Interviewer: Which surface of the target does the binder cover?

Designer: A patch of bacterial Peptidase E made of a short helical stretch, neighboring loops, two strands and the proline-rich tail. The structures and binding outcomes here all come from a predictive model, not from measurement.

Interviewer: Here is the target: MPQLPSVTPPRRIVAFGGGGFSRFGRYSRLDDYVLGLPQKDHPRVLYLGTAGGDADPHIVLFYEAFSGRSRPSHLKLFGTPARSDWRPLIRDQDVIYVGGGNTANMLAIWRVHGMDQALREAWDDGVVLCGVSAGMNCWFECSVTDSFGLELSALRDGLGFLPGSVCPHYDGEERRRPVYQQLVADGLPAGIAVEDSAGIFYEETVLKEVVAEVDGRRAYRVELADGKITETVIPTRSLVSPPAPAAPPPPPAPQPQAPPAPR

And the starting nanobody: QVQLVESGGGLVQPRGSLRLSCAASGFKFRFSFMSWYRQAPGKEREMVSTINGSGSYTNYSDSVKGRFTISRDNAKNTVYLHMNSLKPEDTAVYYCNALLPLQDPWGQGTQVTVSS

Numbering is sequential along each chain, and every change is on the binder. One mutant combines N59Y, L99F and P105L. N59 hydrogen-bonds to target R26, L99 rests on target R29, D32 and Y33, and P105 grazes target R237. What happens?

Designer: Predicted binding is sharply reduced. No reliable pose emerges. Larger side chains may crowd the interface, but no single change can be blamed.

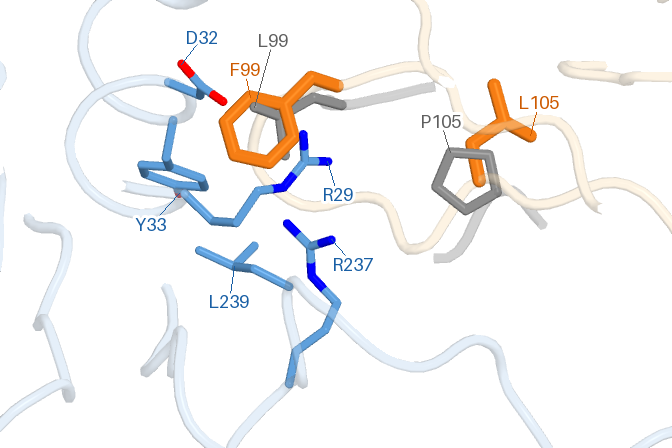
L99F and P105L near target R29, D32, Y33 and R237, with old side chains gray, new ones orange and target residues blue. Each close-up shows one of several predicted models, with close polar atoms joined by dashes; the text follows the consensus of the predictions, so the two can differ.

Interviewer: What about Y57G, N59T and L102I? Y57 lies against target G68 and R69, N59 bonds to target R26, and L102 sits on target F201, K208 and E209.

Designer: That mutant is far less likely to bind, by the model. I102 keeps leucine's contacts, but G57 hardly reaches the target and T59 loses the hydrogen bonds, so the cost probably lies in CDR2.

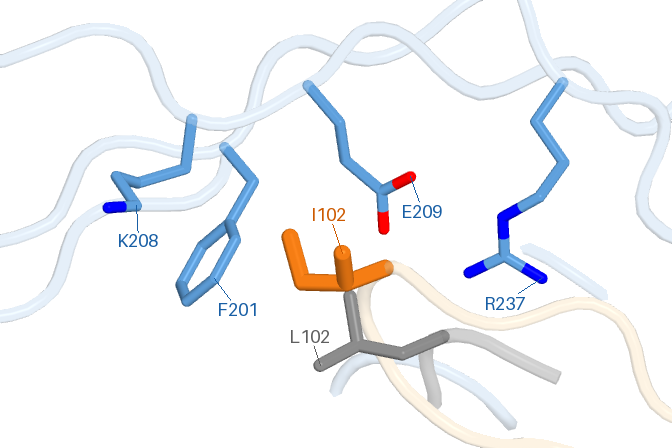
L102I beside target F201, K208 and E209.

Interviewer: And F31Q, T50N and Y57F? F31 leans on target Q39 and K40, T50 skims target R29 and D32, and Y57 covers target G68 and R69.

Designer: The combination is computed to be strongly unfavorable. F57 keeps its partners, while Q31 lets go of K40 and binder F33 leaves target L35. Weaker CDR1 packing may be responsible.

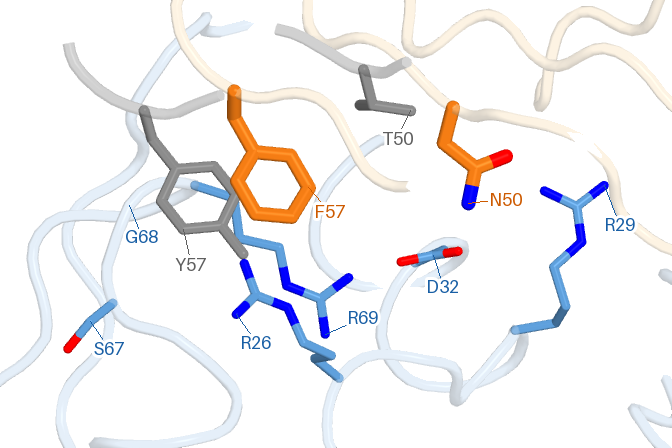
Y57F and T50N near target R29, D32, G68 and R69.

Interviewer: Suppose Y57, on target G68 and R69, and L102, on target F201, K208 and E209, are enlarged with Y57W and L102W.

Designer: The mutant is inferior by the score. Both tryptophans keep the same partners, so the contacts don't explain it.

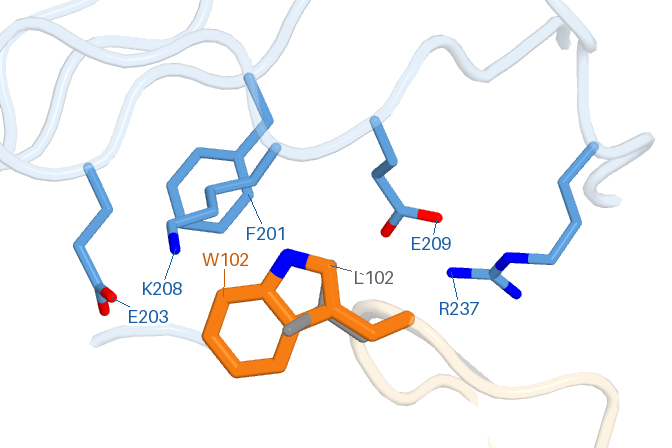
L102W beside target F201, K208 and E209.

Interviewer: How about S54T with L102V? S54 touches target D41, and L102 spans target F201, K208 and E209.

Designer: Expect a large drop in predicted affinity. T54 still meets D41, but V102 retains only E209, and binder F33 loses target R69. Valine may be too short to reach the nonpolar parts of the strands.

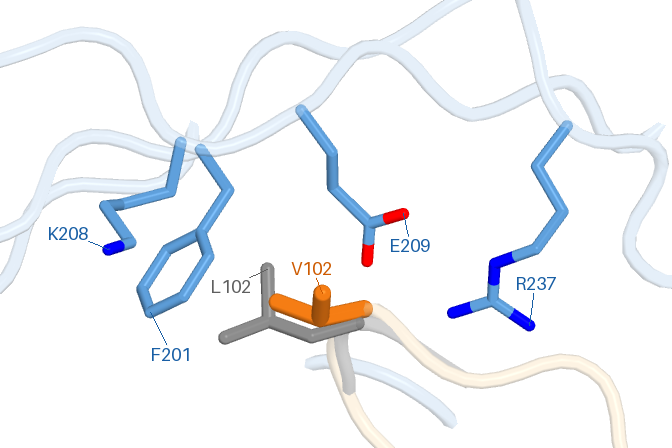
L102V with target F201, K208 and E209.

Interviewer: Take L99Q and Q103Y. L99 contacts target R29, D32 and Y33, and the Q103 backbone bonds to target R237.

Designer: Predicted binding falls steeply. The model cannot place the binder with confidence. Polar glutamine may be a poor substitute against the helix, though the tyrosine could contribute.

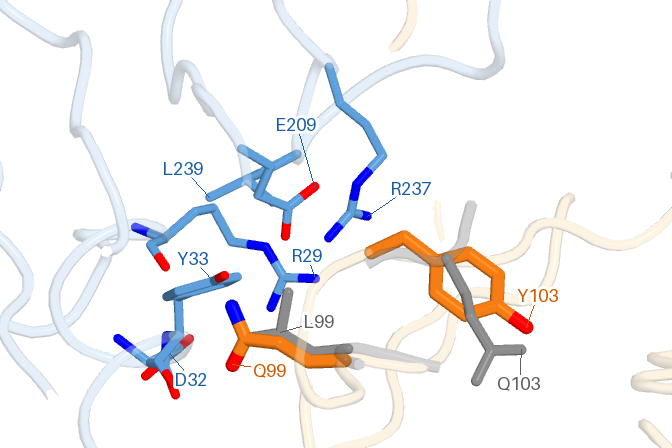
L99Q and Q103Y, overlaid on the earlier pose, near target R29, D32, Y33 and R237.

Interviewer: What of Y57R and D104N? Y57 meets target G68 and R69, and D104 meets target R237 and P243.

Designer: They are expected to reduce affinity greatly. R57 bonds to the backbone of target S67 but brings positive charge near target R26. N104 loses P243 and offers R237 no negative charge. Both plausibly suit this arginine-rich surface poorly.

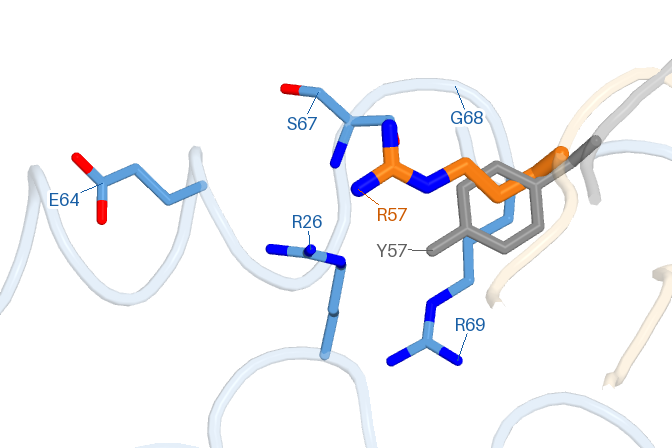
Y57R among target R26, S67, G68 and R69.

Interviewer: Consider S35G, N97G and L100D. S35 and N97 both hydrogen-bond to target R29, and the L100 backbone bonds to target R237.

Designer: This one is much inferior by the score. It has no dependable pose. Glycines cannot make those side-chain bonds to R29, a likely cost, although the aspartate's effect is not separated.

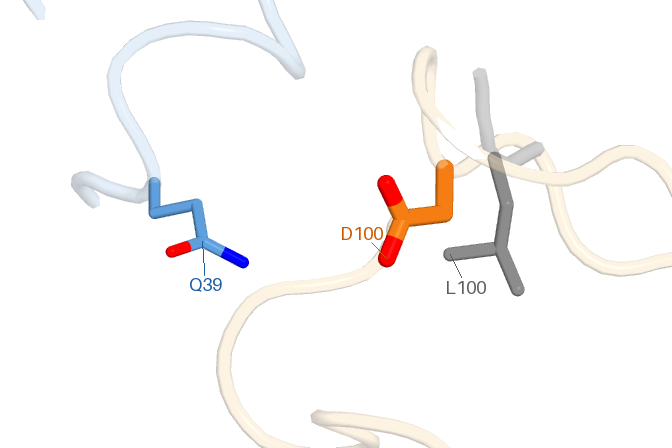
L100D, overlaid on the earlier pose, with target Q39.

Interviewer: And F31D with L99I, where F31 lies on target Q39 and K40, and L99 on target R29, D32 and Y33?

Designer: The model makes binding far less likely. I99 keeps those partners, but D31 only brushes its two, and binder Y37 loses target V240. A negative charge near K40 apparently cannot replace the ring's packing.

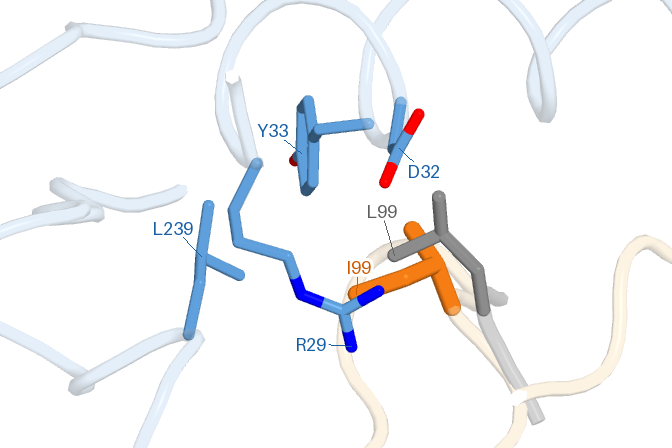
L99I beside target R29, D32 and Y33, with the old binder overlaid on the new pose.

Interviewer: What do Y57H and L99V do? The old residues touch target G68 and R69, and target R29, D32 and Y33, respectively.

Designer: They are computed to be very unfavorable. H57 holds its contacts, but V99 no longer reaches R29, and binder Y60 loses its backbone bond to target Y27. The shorter valine may leave a gap.

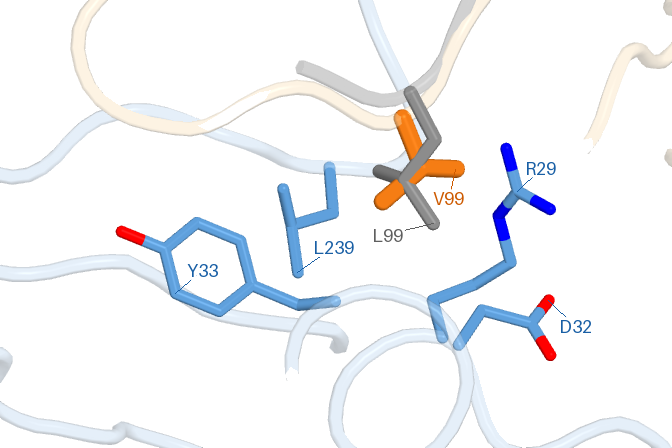
L99V against target R29, D32 and Y33.

Interviewer: How about K28H and R30M? K28 just brushes target Q39, and R30 does the same to target D41.

Designer: Predicted binding is improved, making this the best design so far. H28 remains marginal, M30 has no lasting contact, and binder S56 loses its bond to target H42. The contacts don't account for the gain.

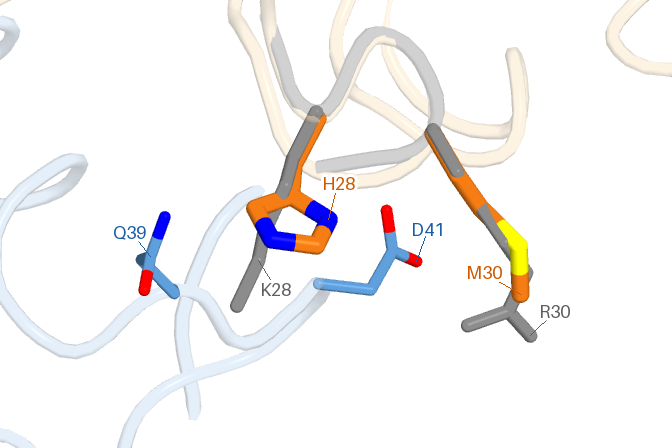
K28H and R30M near target Q39 and D41.

Interviewer: On that background, what about S54P and Y57F? S54 now hydrogen-bonds to target D41, and Y57 rests on target G68 and R69.

Designer: The pair is expected to enhance affinity, and both are carried forward. P54 nestles against D41 and target H42, and F57 adds target R26. Binder S56 bonds to H42 and the G68 backbone, and the binder's T58 backbone to R26. Proline may stiffen CDR2 in a fitting shape. Y57F also appeared in a losing mutant, so its own contribution is uncertain.

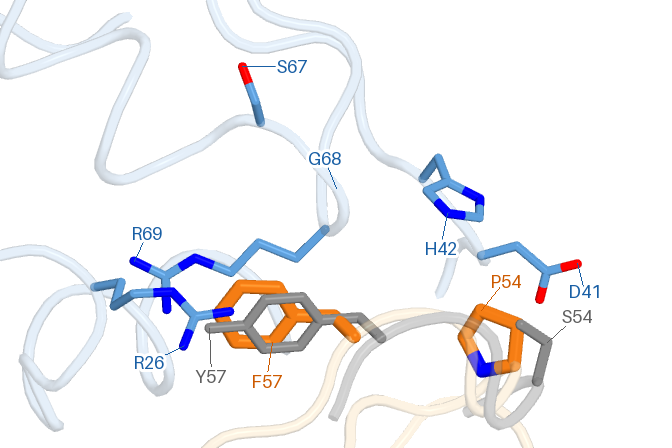
S54P and Y57F with target R26, D41, H42, G68 and R69.

Interviewer: What if H28R, M30R and S32T are added? H28 grazes target Q39, M30 here grazes target D41, and S32 has no stable partner.

Designer: The mutant is superior by the score and becomes the best design so far. The restored R30 forms a salt bridge with D41, while R28 and T32 make little or no contact. The bridge may help, but the starting R30 lacked it, so the surrounding changes probably matter.

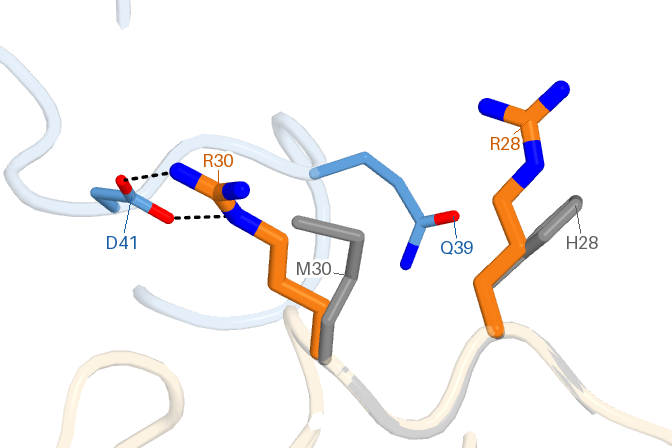
M30R and H28R near target Q39 and D41.

Interviewer: And F31D with L99W? F31 now covers target Q39, K40 and D41, and L99 touches target R29, D32, Y33 and L239.

Designer: Predicted binding is heavily reduced. No trustworthy pose remains. Aspartate removes a ring and could repel D41, while tryptophan may overfill leucine's place.

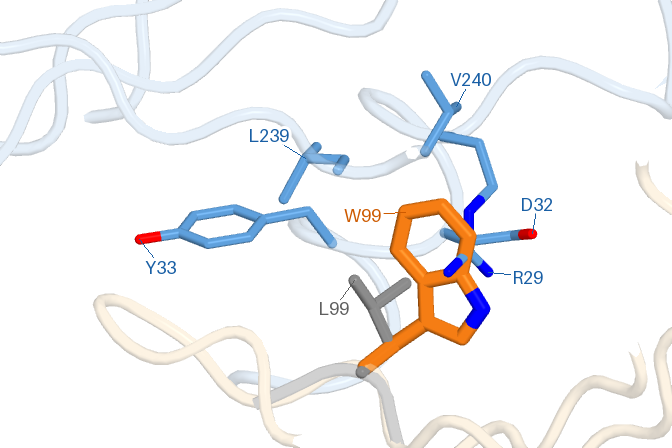
L99W, overlaid on the earlier pose, among target R29, D32, Y33 and L239.

Interviewer: What about F33K and L102N? F33 sits on target D32, L35 and R69, and L102 on target K208 and E209.

Designer: They are computed to be highly unfavorable. K33 forms a salt bridge with D32 but lies near the positive target R29 and R69, and N102 keeps only its backbone bond to E209. Repulsion and lost packing probably outweigh the bridge.

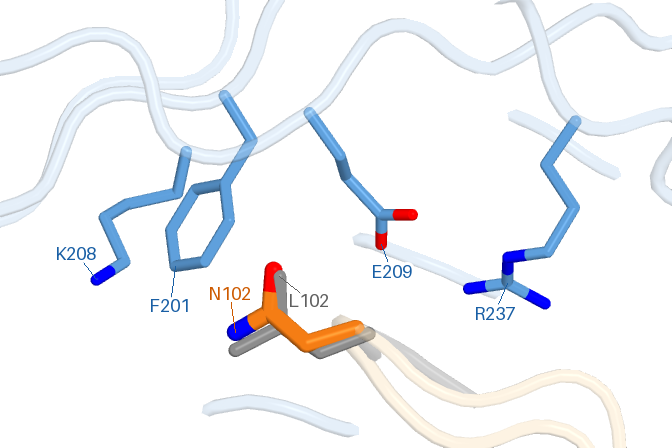
L102N beside target F201, K208 and E209.

Interviewer: Which design comes out best overall?

Designer: The one carrying K28R, S32T, S54P and Y57F. It is far more likely to bind than the start, by the model, and its interface is confidently predicted: QVQLVESGGGLVQPRGSLRLSCAASGFRFRFTFMSWYRQAPGKEREMVSTINGPGSFTNYSDSVKGRFTISRDNAKNTVYLHMNSLKPEDTAVYYCNALLPLQDPWGQGTQVTVSS

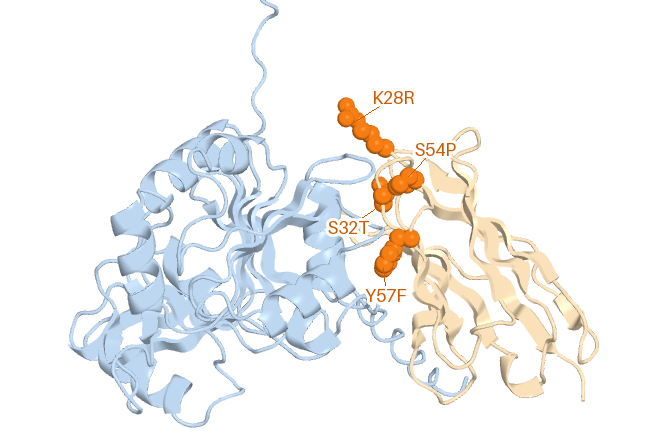
The final complex, with the target pale blue, the binder pale orange and side chains differing from the start as orange spheres.

Interviewer: So what does this target want from a binder?

Designer: The predictions favor keeping the core, though changes always came in groups, so single-position lessons are inferences. On the binder, that means phenylalanines at 31 and 33 and leucines at 99 and 102 for packing. It also means hydrogen-bonding side chains at S35, Y37 and N97 for target R29, and at N59 for target R26. Binder D104 and W106 cover the tail.

Around the target's D41, H42 and G68, the predictions favor binder R30, P54 and F57 together. They disfavor positive charge at binder 33 or 57 beside the target's arginines, polar replacements at 31, and resizing the two leucines or making them polar.